# Mutating a nanobody against the sulfurtransferase subunit TusB

The target was sulfurtransferase complex subunit TusB from a Theionarchaea archaeon: MLYIVNKSPYSSHSLESCLKIAKEGDSVLLIEDGVLGVSHELVSKTQEKGISVYVLEADAHARGIQSPIPVVDYGGFVDLVAADGVVTWS

The starting nanobody, numbered sequentially along its chain, was: QVQLQESGGGLVQPGGSLRLSCAASGSTVSDYIVGWYRQAPGKQREPVAISLSVDIPFYAEPVKGRFTISRDNAQNKVYLQMNSLKPEDTAVYYCWLKDRYTRRESWGQGTQVTVSS

The two are predicted to dock like this:
């Protein structure tokens, strides 16, 4: 399952709630304001569960963020969407 | 079985506009992730625009600000509004529907867009 999180963990519980459901082998993609959370401890906790976490490059660039976690461009984003079931977590 | 048919392609001058339409039958577009791909001569098919839902569109960088994806659930159609067209936009454009919860996808047959003087 691919979970897409578009809200900041500093202003929303979306990522925290997503972590309660996501399992090993799932993926999380941070988009829009969700990219503000690239250094948040919830990301580390998510990765410790064997869940892949990505950041959309365009949204990180728009916000002046240098991501310490894997970054995907538009092609990579669409590949993630095509390869699995998708849930937008908001 | 979802069947897709694109229309609205053609020849247009640089700076012009076209609106592509994709008619779906066999299911409702509201249940799908929808998108448009294109394939230029000698290149791989590439994604241009996708919509996760009516409020969440995404665009490839070369078309951002010029193209708009939309859907009309009542008519069961997906659209691509293409403005400020450039010769680099010349390609066959394909409608794409992806099942929201599985890997299942459907493709249209394509419509040619040619941007030339």
């Amino acid at each position: 399952m691919l979970y897409i999180v578009n809200k900041s963990p500093y202003s929303s519980h979306s990522l925290e709630s997503c972590l309660k459901i996501a399992k090993e082998g799932d993926s999380v993609l941070l988009i829009e304001d969700g990219v503000l959370g690239v250094s948040h401890e919830l990301v580390s906790k998510t990765q410790e569960k064997g869940i892949s976490v990505y950041v959309l490059e365009a949204d990180a660039h728009a916000r002046g963020i240098q991501s310490p976690i894997p970054v995907v461009d538009y092609g990579g984003f669409v590949d993630l969407v095509a390869a699995d079931g998708v849930v937008t977590w908001s | 079985q979802v069947q897709l048919q694109e229309s609205g392609g053609g020849l247009v001058q640089p700076g012009g506009s076209l609106r592509l339409s994709c008619a779906a039958s066999g299911s409702t577009v509201s249940d799908y992730i929808v998108g448009w791909y294109r394939q230029a001569p000698g290149k791989q098919r590439e994604p241009v625009a996708i919509s996760l839902s009516v409020d969440i569109p995404f665009y490839a960088e070369p078309v951002k600000g010029r193209f708009t994806i939309s859907r009309d659930n009542a008519q069961n159609k997906v659209y691509l509004q293409m403005n400020s067209l450039k010769p680099e936009d010349t390609a066959v454009y394909y409608c794409w529907l992806k099942d929201r919860y599985t890997r299942r996808e459907s493709w249209g047959q394509g419509t040619q867009v040619t941007v030339s003087s």

All structures and binding outcomes described here were predicted by computation, and none was measured in an assay.

## 1. K98I and R100K

The first candidate changed the binder's CDR3. K98 had hydrogen-bonded to the backbone of target V81 and D84 and rested against V81 and A82, while R100 had paired its backbone with target V86. With K98I and R100K, the binder was expected to bind far less tightly, so the starting design remained the running best.

No reliable complex emerged. Isoleucine cannot donate lysine's side-chain hydrogen bonds, which made K98I the likelier cause, although it was not tested alone.

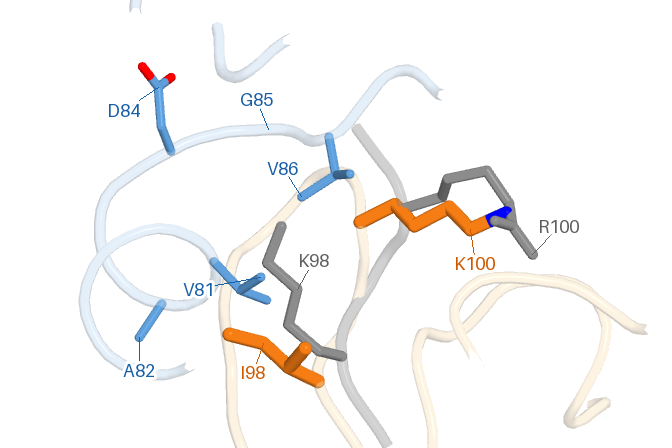
K98I and R100K near target V81, D84 and V86, with old side chains in gray, new ones in orange and target residues in blue. These views use one predicted model apiece and draw its polar contacts as dashes; the text counts only contacts that most of the models share.

## 2. F58W and Y101F

Binder F58, in CDR2, had lain against target I31 and F77 and formed a backbone hydrogen bond with Y74. Binder Y101, in CDR3, had only grazed target G85. The model suggested that F58W and Y101F left affinity much lower, and both were dropped.

The binding position became uncertain. Tryptophan's larger ring may have crowded the site.

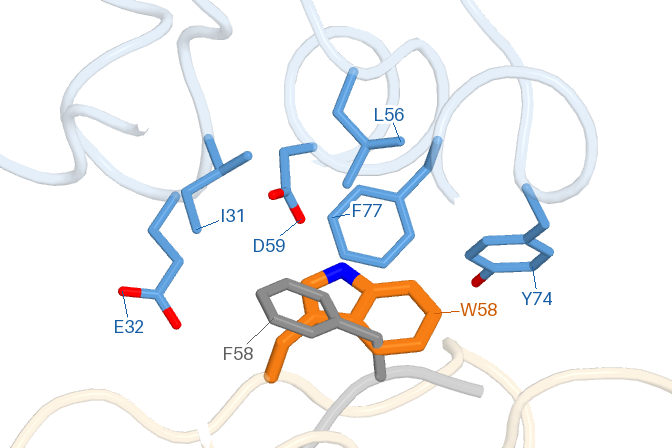
F58W beside target I31, Y74 and F77.

## 3. F58W and Y59W

This candidate again replaced the phenylalanine facing target I31 and F77, along with its neighbor Y59, which had brushed target Y74. Put simply, the two tryptophans were predicted to make the binder stick far less tightly, and neither was kept.

The model could not settle on a complex. A second loss involving F58W strengthened the suspicion that extra bulk fitted poorly here.

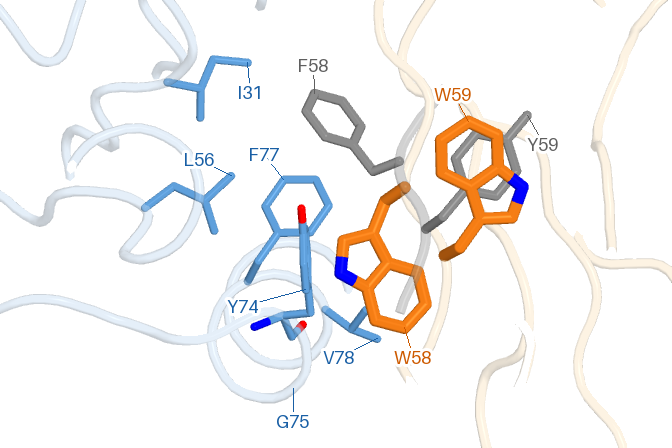
F58W and Y59W near target I31, Y74 and F77.

## 4. I50L and L52K

In CDR2, I50 had contacted target F77 and V78 and bonded to Y74 through its backbone, and L52 had leaned on target V81. After I50L and L52K, the binder showed a large predicted loss in affinity relative to the running best, which stood.

Its placement was unresolved. Burying a charged lysine against hydrophobic side chains was a plausible cost, though the reshaped residue 50 may have contributed.

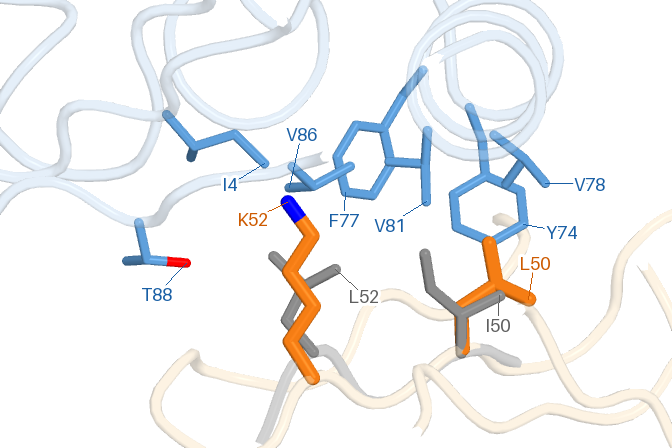
I50L and L52K, overlaid on the earlier design's pose, near target F77, V78 and V81.

## 5. I56L and Y101L

Both positions lay at the rim, where binder I56 in CDR2 had skimmed target T88 and binder Y101 had skimmed G85. If I56L and Y101L were made, the model predicted, the binder would bind better. This candidate became the running best.

Binder L56 now lightly touched target E32 as well as T88, and L101 brushed M1, G85, V86 and V87. The leucines may have followed the surface more closely, but such faint contacts explained little.

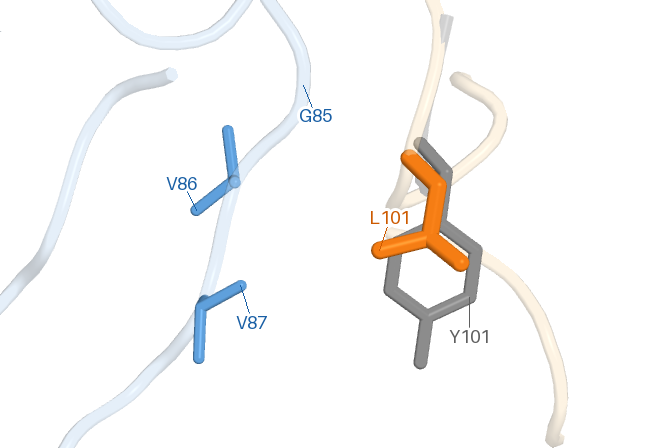
Y101L beside target G85, V86 and V87.

## 6. F58R and R100L

These mutations replaced the binder's ring against target I31 and F77 and the arginine whose backbone met target V86. The model suggested that they left affinity far lower than before, and the running best was unchanged.

No dependable arrangement was found. A long, charged arginine probably suited the nonpolar surface opposite position 58 poorly, but R100L could also have mattered.

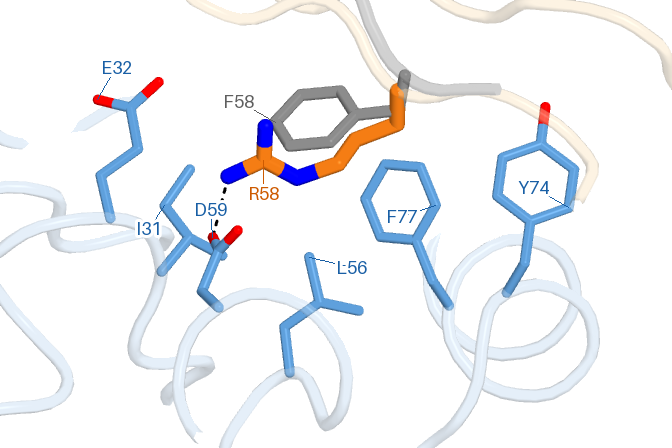
F58R near target I31, E32 and F77.

## 7. L56N, F58W, Y59V and R100Y

Binder L56 and Y59 had made glancing contacts, the former with target E32 and T88 and the latter with Y74. F58 had covered target I31 and F77, and R100 had bonded to V86. With all four mutations, the binder was expected to bind much less tightly, and the set was discarded.

The interface could not be modelled with confidence. F58W was again present, but so many changes prevented assigning a cause.

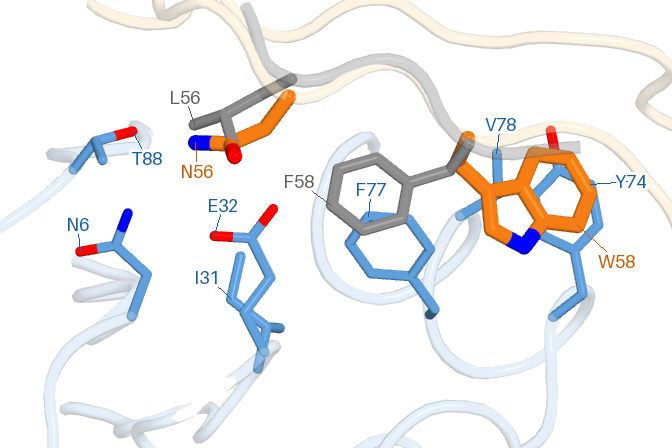
F58W and L56N, overlaid on the earlier design's pose, near target I31, F77 and T88.

## 8. R100L and E105Y

Within CDR3, R100 had supplied the backbone bond to target V86, and E105 had just reached target A82. Put simply, R100L and E105Y were predicted to weaken the binder's grip greatly, so neither was retained.

The complex was poorly defined, which the old contacts did not explain, since leucine can make the same backbone bond. Removing two charged side chains may have altered the loop.

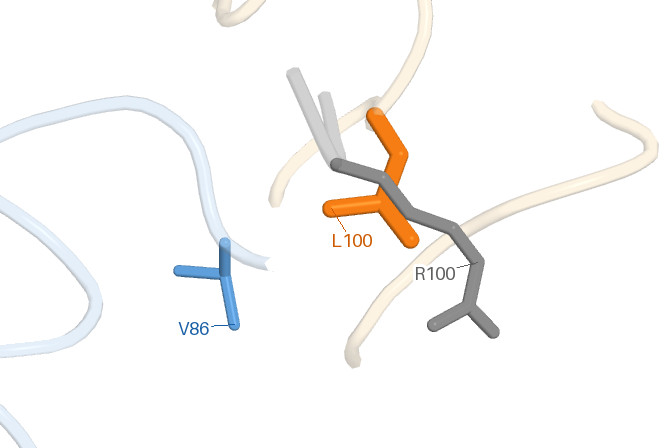
R100L beside target V86.

## 9. L56V and L101T

The binder's rim leucines had lightly touched target E32 and T88 from position 56, and M1 and G85 through V87 from position 101. After L56V and L101T, predicted affinity fell well below that of the running best, and the leucines stayed.

V56 brushed target I31 and E32 but no longer T88, and T101 reached only G85. Binder A49 and I50 also lost their backbone hydrogen bonds to target Y74. The shorter, β-branched side chains may have let the binder shift.

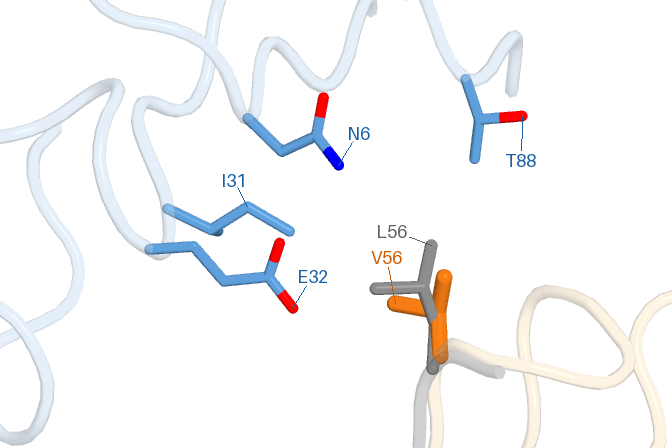
L56V near target I31, E32 and T88.

## 10. I33M and Y59S

Binder I33, in CDR1, had sat against target V81 and V86, while Y59 had grazed Y74. If I33M and Y59S were made, the binder was predicted to bind far worse, and both were set aside.

No trustworthy binding mode appeared. Flexible methionine may have fitted the valines less snugly, or losing the tyrosine may have unsettled CDR2.

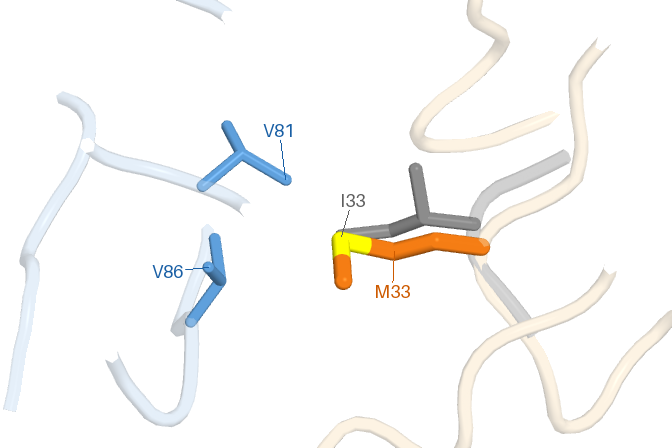
I33M beside target V81 and V86.

## 11. L52I and L56V

Binder L52 had contacted target V81, and binder L56 had lain at the edge of E32 and T88. The model suggested that L52I and L56V lowered affinity sharply, leaving candidate 5 as the running best.

The binder's orientation was in doubt. Both replacements were still hydrophobic but branched closer to the backbone, so shape was the likely problem.

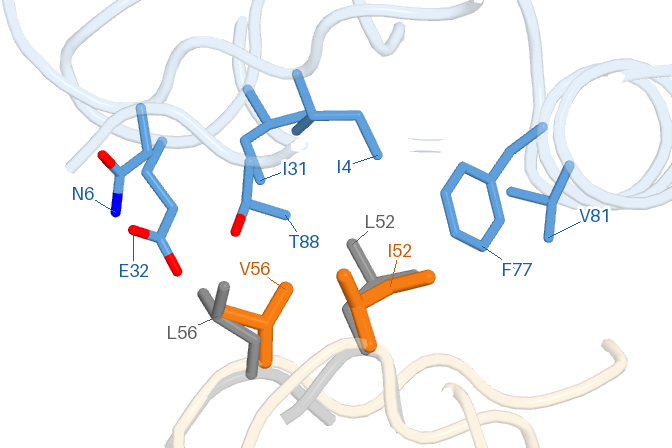
L52I and L56V near target E32, V81 and T88.

## 12. L56M and F58T

Binder L56 had only skimmed target E32 and T88, whereas F58 had pressed on I31 and F77 and bonded to Y74 through its backbone. With L56M and F58T, the binder was expected to bind far more tightly, and this became the running best.

M56 settled against target N6 and T88. T58 kept the backbone bond, added another hydrogen bond to Y74, and nestled against Y74 and F77. Binder framework residues Y37 and E61 gained contact with target V78 and A58, respectively, although binder A49 lost its bond to Y74. A small hydroxyl-bearing residue may have allowed closer seating, but the gain belonged to the pair.

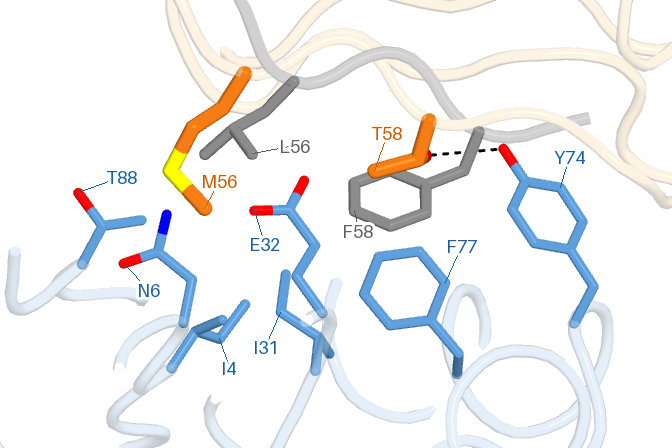
F58T and L56M among target N6, Y74, F77 and T88.

## 13. I50R and L52I

Binder I50 now lay against target F77, V78 and V81 while bonding to Y74, and L52 against I4, F77, V81 and T88. Put simply, I50R and L52I were predicted to make the binder stick much less tightly, and neither was adopted.

The model gave no convincing complex. Arginine probably brought too much bulk and charge into this hydrophobic patch, and L52I had already appeared in one loss.

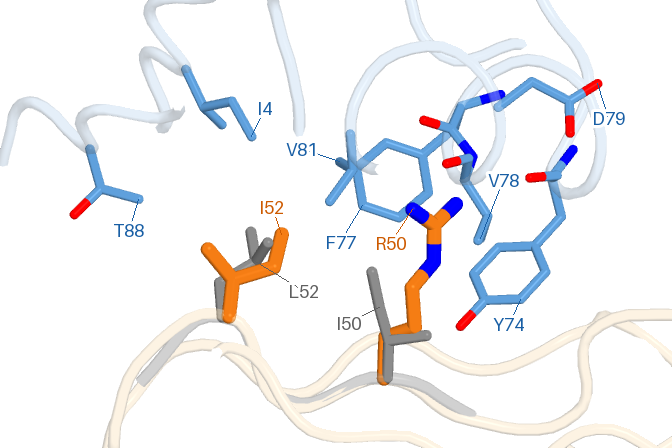
L52I and I50R, overlaid on the earlier design's pose, near target F77, V78 and V81.

## 14. I50V, V54E, M56L and R100K

Binder I50 had contacted target Y74, F77, V78 and V81, and M56 had met N6 and T88. V54, in CDR2, had no lasting contact, and R100 had paired with the backbone of target V86. After these four mutations, the binder showed a predicted gain in affinity and became the running best.

V50 retained the Y74 bond and V78 contact, L56 rested on target I31 and T88, and E54 stayed clear of the target. K100 preserved the V86 bond, and binder W96 gained contact with target V78. Trimming residue 50 may have eased the fit, but no mutation was isolated. The tolerance of R100K pointed further toward K98I as the cause in candidate 1.

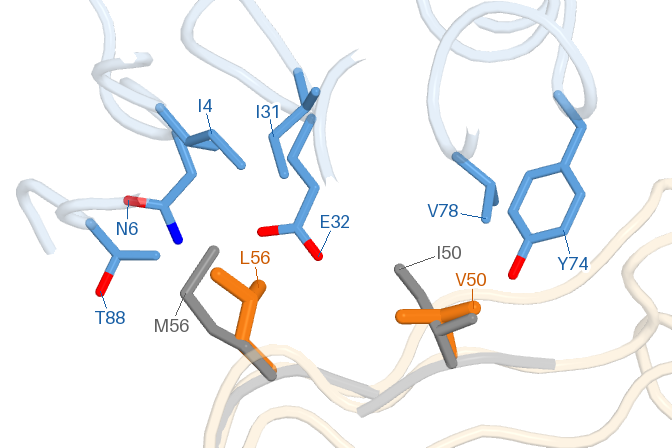
I50V and M56L near target I31, Y74, V78 and T88.

## 15. L52S, L56I, Y59H and T102L

Binder L52 had fitted among target I4, F77, V81 and T88, and L56 against I31 and T88. Y59 had brushed target Y74, and T102 in CDR3 had brushed D84 and G85. If all four were replaced, the binder was predicted to bind much worse, so the running best held.

Its position could not be established. Serine probably left the hydrophobic site at position 52 underfilled, though the other changes clouded this inference.

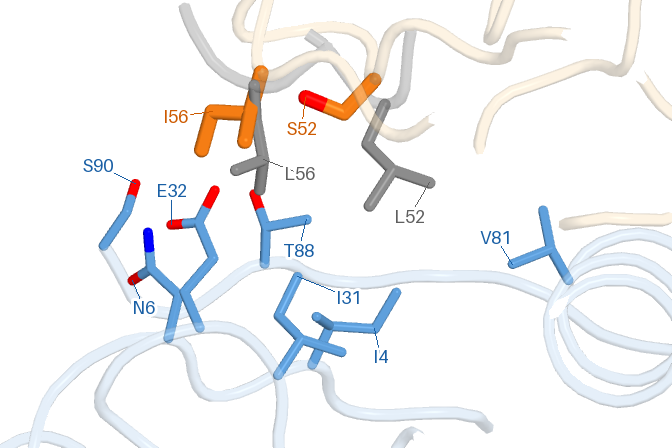
L52S and L56I, overlaid on the earlier design's pose, near target I4, I31, V81 and T88.

## 16. T58F and W96F

Binder T58 had hydrogen-bonded to target Y74 and contacted F77, while W96 in CDR3 had covered target V78 and A82. The model suggested that T58F and W96F left affinity far lower, and both were rejected.

No well-supported complex resulted. Restoring phenylalanine removed the hydroxyl at 58, and the smaller ring at 96 may have covered less of the target's helix.

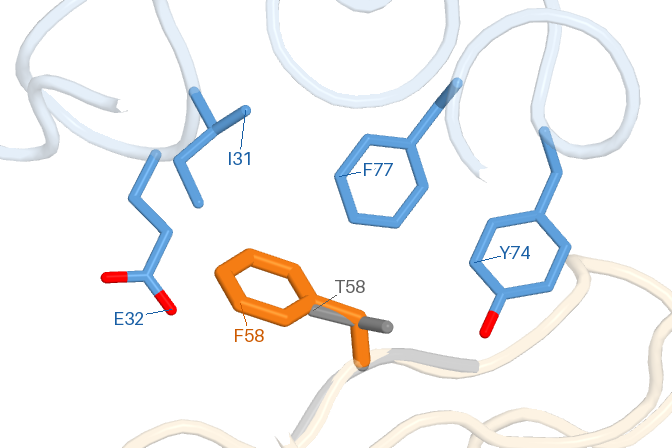
T58F, overlaid on the earlier design's pose, beside target I31, Y74 and F77.

## 17. V50I, T58V, K100Y and L101Y

Binder V50 and T58 had both bonded to target Y74, touching V78 and F77 respectively. K100 had bonded to target V86, and L101 had grazed G85 and V86. With these mutations, the binder was expected to bind far less tightly, and none was carried forward.

The backbone bonds survived, binder A49 regained its bond to target Y74, and I50 reached F77. However, V58 lacked threonine's additional hydrogen bond, and Y101 brushed only G85. Binder L52 also lost target T88, and W96 lost V78. Because valine resembles threonine in shape, the missing hydroxyl was a plausible contributor.

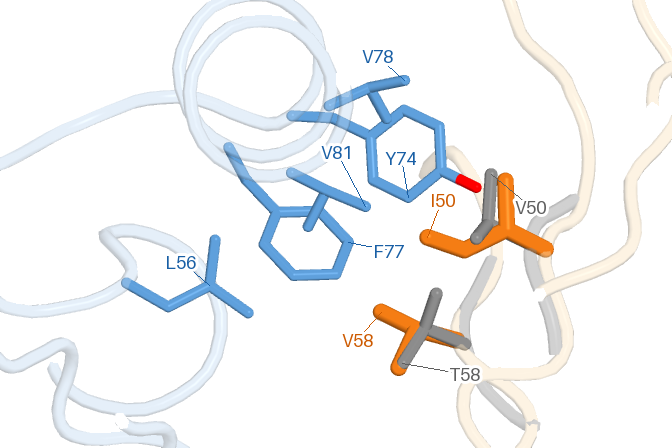
T58V and V50I near target Y74, F77 and V78.

## The final design and what TusB favored

Candidate 14 was the best overall, carrying I50V, V54E, I56L, F58T, R100K and Y101L. Its interface was modelled confidently, and its predicted binding was far better than that of the starting design.

Its sequence was: QVQLQESGGGLVQPGGSLRLSCAASGSTVSDYIVGWYRQAPGKQREPVAVSLSEDLPTYAEPVKGRFTISRDNAQNKVYLQMNSLKPEDTAVYYCWLKDKLTRRESWGQGTQVTVSS

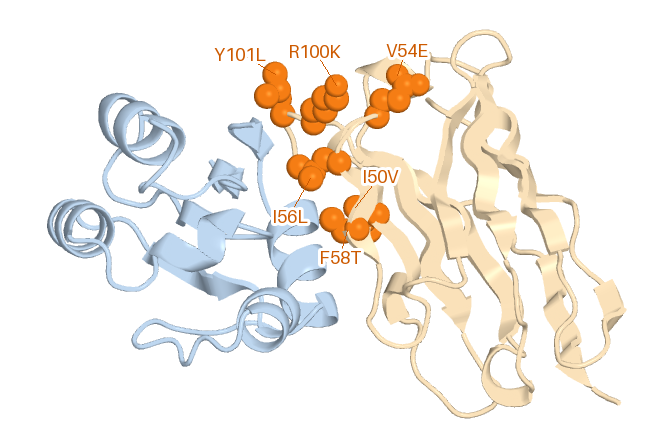
The final complex, with the target in pale blue, the binder in pale orange and side chains that differ from the start as orange spheres.

The predictions favored a close hydrophobic fit to the target helix bearing Y74, F77, V78, V81 and A82. On the binder, this meant isoleucine at 33, compact valine at 50, leucine at 52 and tryptophan at 96, supported by framework Y37, P47 and A60. Leucine or methionine at 56 reached toward target T88, and leucine suited the rim at 101.

The favored polar anchors were threonine at binder position 58, bonding to target Y74, and lysine at 98, bonding to the backbone of V81 and D84. Position 100 paired with target V86 through its backbone and accepted arginine or lysine.

The predictions disfavored candidates with tryptophan or arginine at 58, charge at 50 or 52, isoleucine or serine at 52, valine at 56, or uncharged replacements at 98 or 100. Because every candidate combined mutations, these preferences remained inferences about the individual positions.